# Nanobody design against a CHY-type domain-containing protein

Target, a CHY-type domain-containing protein from Saccharomycetales: MPLVLGPVVDNETRCVHYHSSLDVIAIKFKCCGRFYPCYKCHEECETHPVEKWPKAELATAQIILCGCCKSLLTFLEYSGHGDRCMSCGANFNPGCSNHYDIYFDVEKKKERITDEI

Starting nanobody, numbered sequentially along the chain: QVQLVESGGGLVQAGGSLKVSCAASGRTRYISMTAWFRQAPGKEREFVSGISRDGSTDYADSVKGRFTISRDNTKNTVSLQMDSLKPEDTAVYYCAAVMALYITDVREEDYGYWGQGTQVTVSS

Structure prediction before any mutation:
């Protein structure tokens, strides 16, 4: 069970910033190796900026903690299983994908457009 | 955000007593552990004592039986009563706080909030 830092509000890693029933993950930050529930928790508690995980590490680094079963997941395991924990079946918040570019070096859909429109 | 301010340091004779206090302000209800660290000149900073949100206390072996940590939740203050002081206790005493889901295995580097320190000098 990794140490989860920040203003957490329950045992499933919900925090003061995100605490819906589906907000049940914590994220390991590349810059410091520490788990926080969200980027706002990291910003509040740390003095260094967020460093994104490089694309090459997204399949192998254990970055996501499921707050429900305490399993560690890679980004690909987390994002590739239909918004559910592959270990325990808990539902994840699908809205978290709106913030992936804060934590991870991932391609945005609109950036697949070539030099021609 | 949390701000921590230490007070109560000073000069005391060996065998004497001193109380240092740490006043916390800001988002204090989410602090899971408050601790005292100390650093003597030329030495590494070391853990002295800590108190968790649930009131559990911990002490470094070098201070057990001589130091007592306590908390006053109405004043958001954590205090360290230091009795039977020795010259070896001379250091800057720092208050630090951490917000964490579980406090087992919290290391000094995990404390995100630090005061500026208060000097304690024990003369022989």
């Amino acid at each position: 069970m990794p140490l989860v830092l920040g203003p957490v509000v329950d045992n499933e890693t919900r925090c003061v910033h995100y605490h819906s029933s589906l907000d049940v993950i914590a994220i390991k930050f590349k810059c410091c190796g520490r788990f926080y529930p969200c980027y706002k928790c990291h910003e509040e508690c740390e003095t260094h900026p967020v460093e994104k995980w490089p694309k090459a590490e997204l399949a192998t680094a254990q970055i996501i903690l499921c707050g429900c079963c305490k399993s560690l997941l890679t980004f690909l395991e987390y994002s590739g299983h239909g918004d559910r924990c592959m270990s325990c079946g808990a539902n994840f918040n699908p809205g978290c994908s709106n913030h992936y570019d804060i934590y991870f070096d991932v391609e945005k859909k609109k950036e697949r457009i070539t030099d021609e429109i | 955000q949390v701000q921590l301010v230490e007070s109560g340091g000073g000069l005391v004779q060996a065998g004497g007593s001193l109380k240092v206090s740490c006043a916390a302000s800001g988002r204090t209800r989410y602090i899971s552990m408050t601790a005292w660290f100390r650093q003597a000149p030329g030495k590494e900073r070391e853990f002295v004592s800590g108190i968790s949100r649930d009131g559990s206390t911990d002490y470094a072996d070098s201070v057990k039986g001589r130091f007592t940590i306590s908390r006053d939740n109405t004043k958001n203050t954590v205090s360290l009563q230091m009795d039977s002081l020795k010259p070896e206790d001379t250091a800057v005493y720092y208050c630090a706080a951490v917000m964490a889901l579980y406090i087992t295995d919290v290391r000094e580097e995990d404390y995100g909030y630090w005061g500026q320190g208060t000097q304690v000098t024990v003369s022989s």

Every structure and binding outcome here is a computational prediction, not a measurement.

## CDR3 along the target's N-terminal loop

D110Q replaces the binder's Asp110, a CDR3 residue that rests against the target's Leu3 and forms a salt bridge with its Arg34. Predicted binding under D110Q is impaired. Glutamine keeps the Leu3 contact, and the binder's Ala100 settles against target Leu3 and Leu5, but the salt bridge is gone. A neutral amide is probably a poorer partner for arginine than a carboxylate.

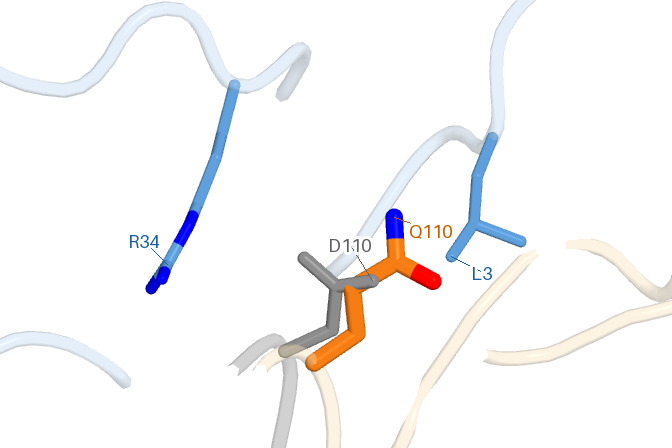
D110Q near target Leu3 and Arg34, with the old side chain in gray, the new one in orange and target residues in blue. These views use one predicted model apiece and draw its polar contacts as dashes; the text follows the consensus of the predictions, so the two can differ.

M99F changes CDR3 Met99, which lies against the target's Gly6 and Pro7 and makes a backbone-to-backbone hydrogen bond with Gly6. With M99F in place, predicted binding falls. Phenylalanine keeps these interactions and also reaches target Cys45, so the contacts do not account for the decline.

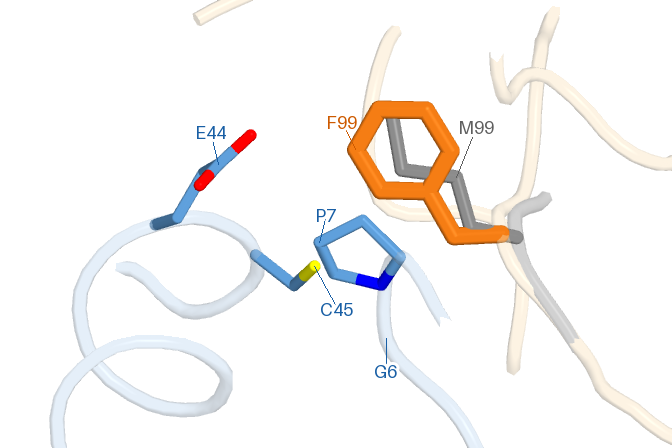
M99F with target Gly6, Pro7, Glu44 and Cys45.

A100G/Y102R alters CDR3 Ala100, which only grazes the target from Leu3 to Val8, and Tyr102, which leans on target Met1. In terms of modelled binding, the pair is a step backward from the baseline, still the starting design. Gly100 gains a backbone hydrogen bond with Gly6, but Arg102 leaves Met1 and just brushes Leu3. The binder also loses its Asp110 salt bridge, Arg27's contact with target Pro7, and the bond from Gln1's backbone to target Glu44. Either substitution could be responsible.

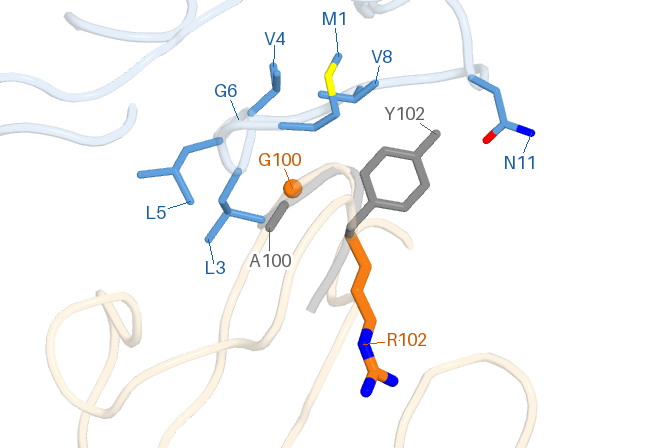
A100G/Y102R beside target Met1, Leu3 through Gly6, Val8 and Asn11.

M99L/L101Y changes Met99 together with CDR3 Leu101, which touches the target's Val8 and Asn11 and pairs backbones with its Val4. Predicted binding under this pair is roughly preserved, and the baseline stays. Leu99 holds Gly6 but releases Pro7, while Tyr101 spreads along target Val8 to Asn11 and gives up the Val4 bond. Binder Ala100 gains a backbone bond to Gly6, and Asp110 loses its salt bridge. Gains and losses may cancel, which suggests that the bridge is not indispensable.

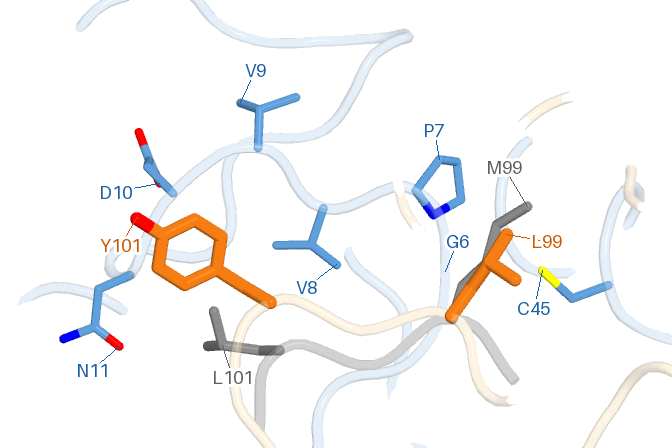
M99L/L101Y with target Gly6 through Asn11 and Cys45.

## The Glu44–Cys45 helix

Y113K replaces Tyr113, near the end of CDR3, which hydrogen-bonds to the backbone of the target's Glu44 and sits against Cys45. With Y113K in place, predicted binding falls sharply. The variant cannot be placed reliably on the target, so its contacts are unknown. A flexible, charged lysine may be unable to replace a rigid ring that holds a hydroxyl against the helix.

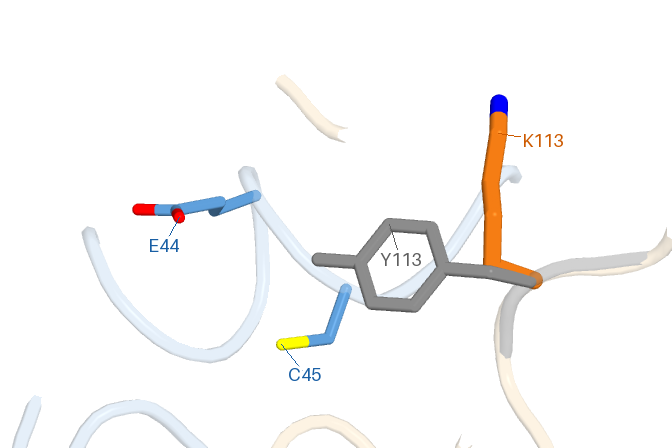
Y113K laid onto the earlier design's pose, beside target Glu44 and Cys45.

## The loop from Val4 to Val16

L101M changes only Leu101, the binder residue that meets target Val4, Val8 and Asn11. In terms of predicted binding, it is an improvement and becomes the baseline. Methionine keeps the backbone bond and the existing contacts, and now also nestles against Val4 and Thr13. Its longer, unbranched side chain probably follows the loop's surface more closely.

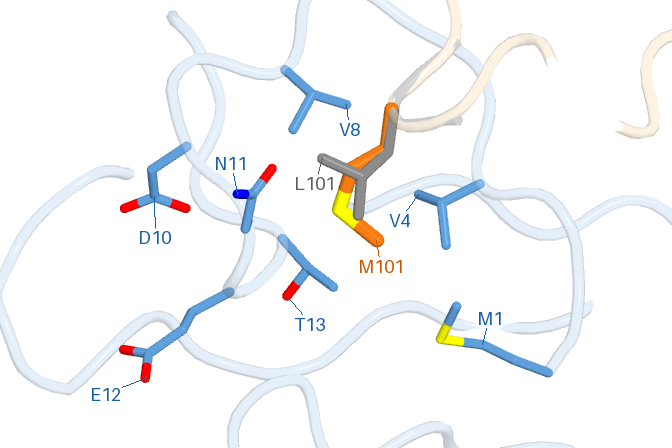
L101M among target Val4, Val8, Asn11 and Thr13.

Y30E/M99Y combines a substitution at CDR1 Tyr30, which contacts the target's Pro7 and Val16, with another at Met99, over Gly6 and Pro7. Modelled binding under this pair is improved, and both are carried forward. Glu30 retains the old contacts, as does Tyr99, which adds Cys45. Elsewhere, binder Arg27 reaches target Val16, Tyr102 reaches target Lys70, and Gln1 bonds to the backbone of target Glu44. Neither substitution can be credited alone, and the Cys45 contact is a doubtful explanation because Phe99 makes it too.

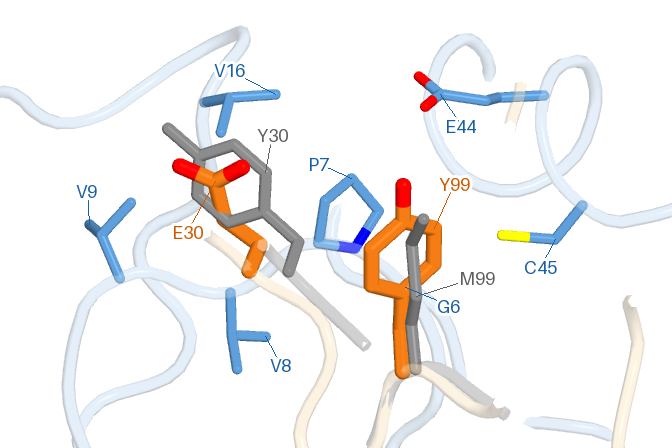
Y30E/M99Y with target Gly6, Pro7, Val16, Glu44 and Cys45.

## The N-terminal residues, Met1 to Gly6

D105E lengthens CDR3 Asp105, which has only a glancing contact with the target's Leu3. With D105E in place, predicted binding stays about level, and the substitution is not kept. Glutamate skims target Met1, Pro2 and Leu3 without engaging them firmly, as might be expected of an acid at the edge of a hydrophobic stretch.

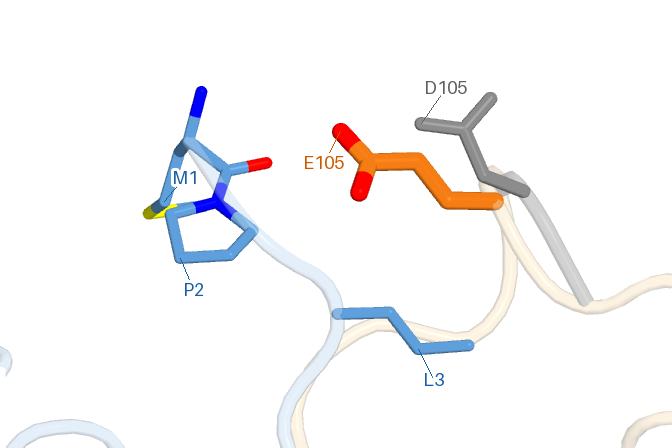
D105E near target Met1, Pro2 and Leu3.

A100F puts a ring in place of the binder's Ala100, which lies loosely beside target Leu3 through Gly6 and Val8. In terms of predicted binding, it is a large step backward from the baseline. No dependable arrangement of the complex emerges. The likely reason is crowding, since the neighbors on both sides hydrogen-bond to the target's backbone and may leave little room between the chains.

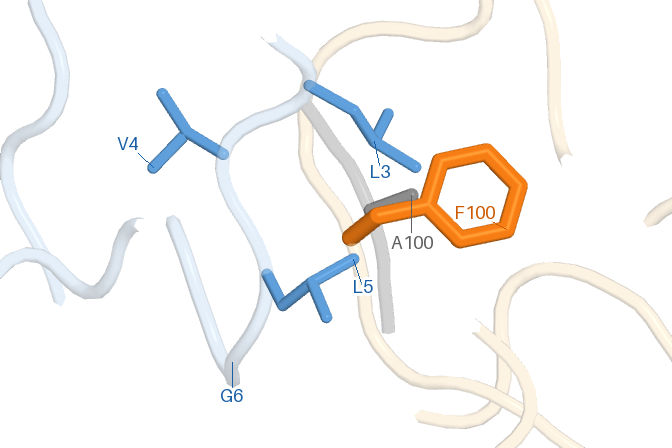
A100F beside target Leu3, Val4, Leu5 and Gly6.

## Around Pro7, Val16 and Glu44

E30D shortens the binder's Glu30, which rests on target Pro7 and Val16. Predicted binding under E30D is severely impaired. Aspartate scarcely reaches either residue, and the contacts that binder Gln1, Arg27 and Tyr102 gain with Y30E/M99Y disappear. Because the charge is unchanged, reach probably matters here: both glutamate and tyrosine are long enough to lay carbon atoms against this nonpolar patch.

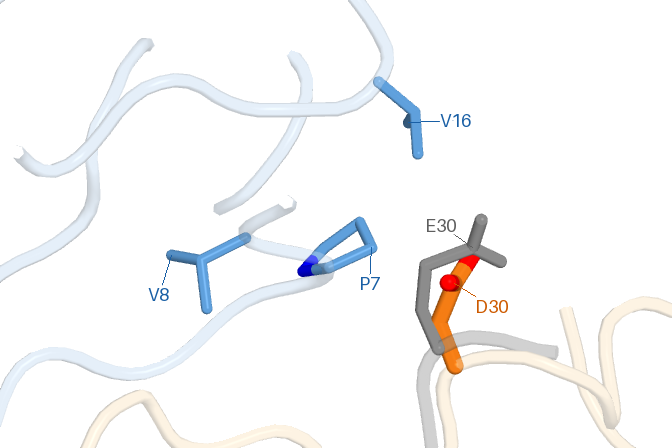
E30D with target Pro7, Val8 and Val16.

D105N/Y113W changes the binder's Asp105, at the fringe of target Leu3, and Tyr113, which in this baseline hydrogen-bonds to the backbone of target Glu44. With both in place, modelled binding falls steeply. Asn105 remains peripheral, while Trp113 touches Cys45 but lacks the hydrogen bond. Binder Arg27 slips off Pro7 and Val16, and Gln1 loses its bond to the Glu44 backbone. Losing the tyrosine hydroxyl is a plausible cause, consistent with Y113K, but this variant cannot separate it from the loss of charge at 105.

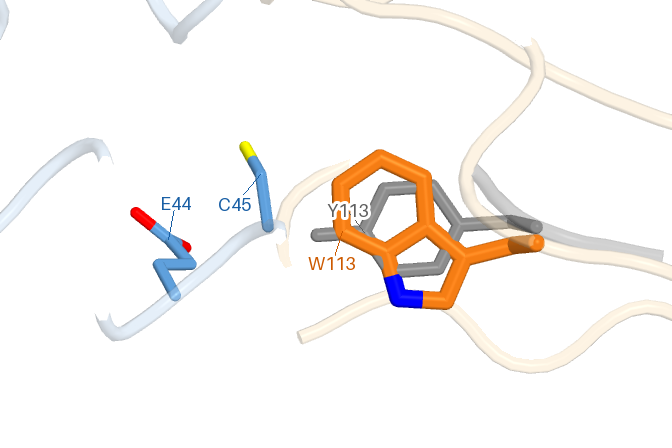
Y113W beside target Glu44 and Cys45.

R27K replaces CDR1 Arg27, which lies across the target's Pro7, Val16 and Glu44 and forms a salt bridge with Glu44. In terms of predicted binding, it is a major step backward from the baseline. The prediction settles on no trustworthy binding position. Positive charge alone seems insufficient, and arginine's extra reach and flat guanidinium group may be what lets it span loop and helix.

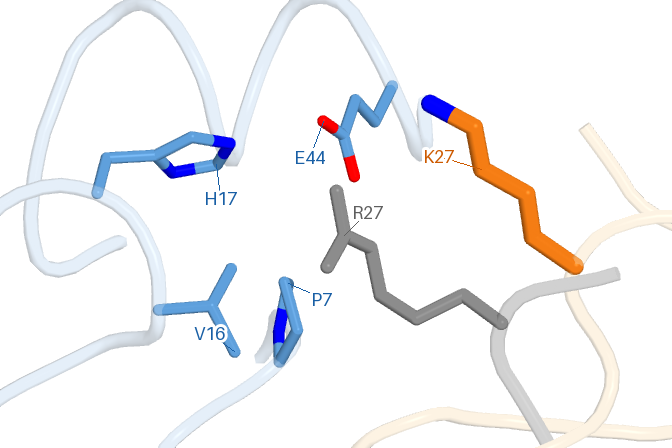
R27K with target Pro7, Val16, His17 and Glu44.

## CDR3 across the loop and helix

Y99W enlarges the binder's Tyr99, which contacts target Gly6, Pro7 and Cys45 and pairs backbones with Gly6. Predicted binding under Y99W is strongly impaired. Tryptophan keeps all these interactions, and only binder Gln1's bond to the Glu44 backbone is lost. The indole may fit awkwardly, but the contacts do little to explain so large a drop.

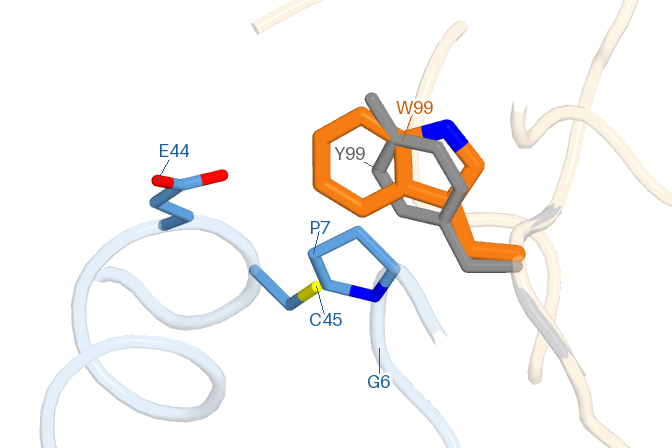
Y99W with target Gly6, Pro7, Glu44 and Cys45.

M101V shortens the binder's Met101, which touches target Val4, Val8, Asn11 and Thr13. With M101V in place, predicted binding falls a long way. Valine keeps the backbone bond to Val4 but no longer reaches Thr13, and binder Gln1 again loses its bond to the Glu44 backbone. Binder Ala100 gains contact with Leu3, and Tyr102 with Val4 and the Asn11 backbone, without making up the difference. A short, branched side chain probably fills this site less well than leucine or methionine.

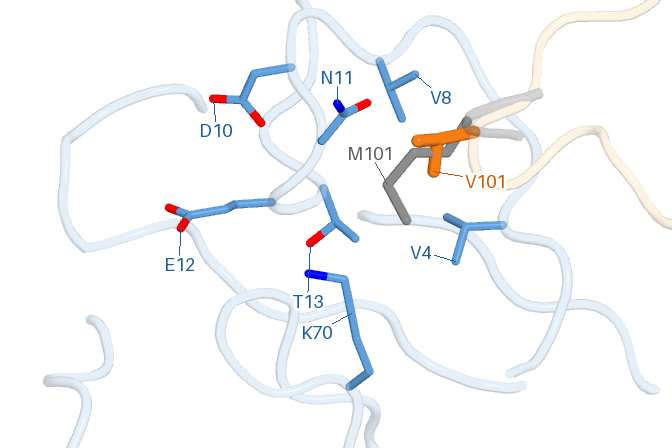
M101V among target Val4, Val8, Asn11 and Thr13.

G112S adds a side chain to CDR3 Gly112, which has no stable contact with the target. In terms of predicted binding, it is an improvement over the baseline and is kept. Serine sits against target Cys45 and hydrogen-bonds to its backbone, probably giving CDR3 an extra hold on the helix. Binder Asp110 shifts from Leu3 to Leu5 and keeps its salt bridge. Gln1's bond to the Glu44 backbone is lost here too, so that bond appears dispensable.

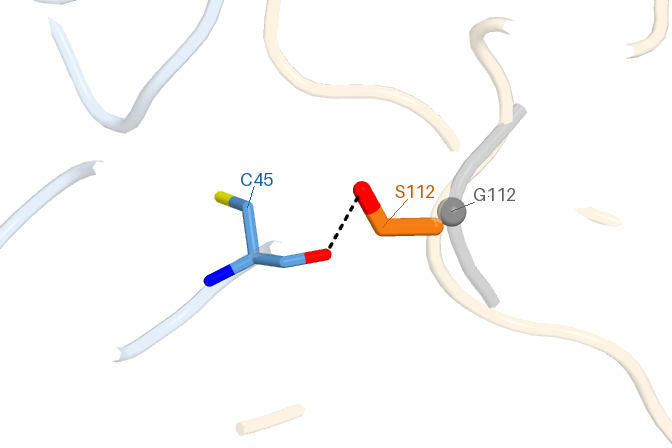
G112S beside target Cys45.

## What the target favors

The best design carries Y30E/M99Y/L101M/G112S. It has a confidently modelled interface and is predicted to bind far better than the starting nanobody.

Its sequence: QVQLVESGGGLVQAGGSLKVSCAASGRTREISMTAWFRQAPGKEREFVSGISRDGSTDYADSVKGRFTISRDNTKNTVSLQMDSLKPEDTAVYYCAAVYAMYITDVREEDYSYWGQGTQVTVSS

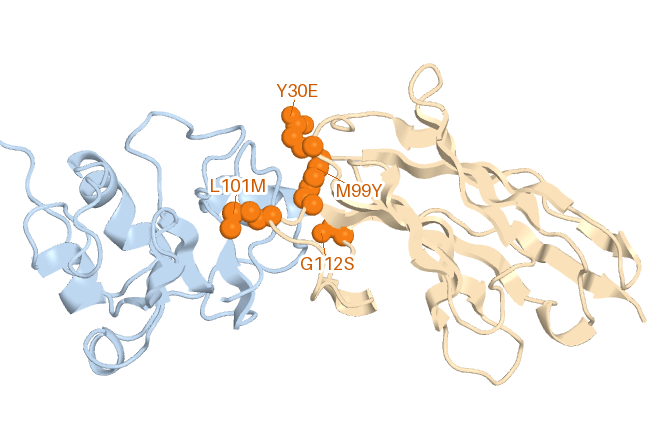
The final complex, with the target in pale blue, the binder in pale orange and the side chains that differ from the start as orange spheres.

Along the target's N-terminal loop, the predictions favor a CDR3 that pairs backbones with Val4 and Gly6. Binder position 101 does best with a long, flexible, hydrophobic methionine, and 100 with a small alanine. Tyrosine at 99 is favored in combination with Glu30, whose side chain is long enough to reach target Pro7 and Val16.

At the helix, the predictions favor Arg27 for the salt bridge to target Glu44, and hydroxyl-bearing Ser112 and Tyr113 for hydrogen bonds to the target's backbone. Asp110 is preferred opposite target Arg34, while peripheral position 105 accepts either acid.

The substitutions to avoid, by these predictions, are added bulk at 100, phenylalanine or tryptophan at 99, shortening to Asp30 or Val101, and lysine at 27 or 113. Even conservative swaps can be costly where reach and shape matter, and extra contacts alone do not ensure better predicted binding.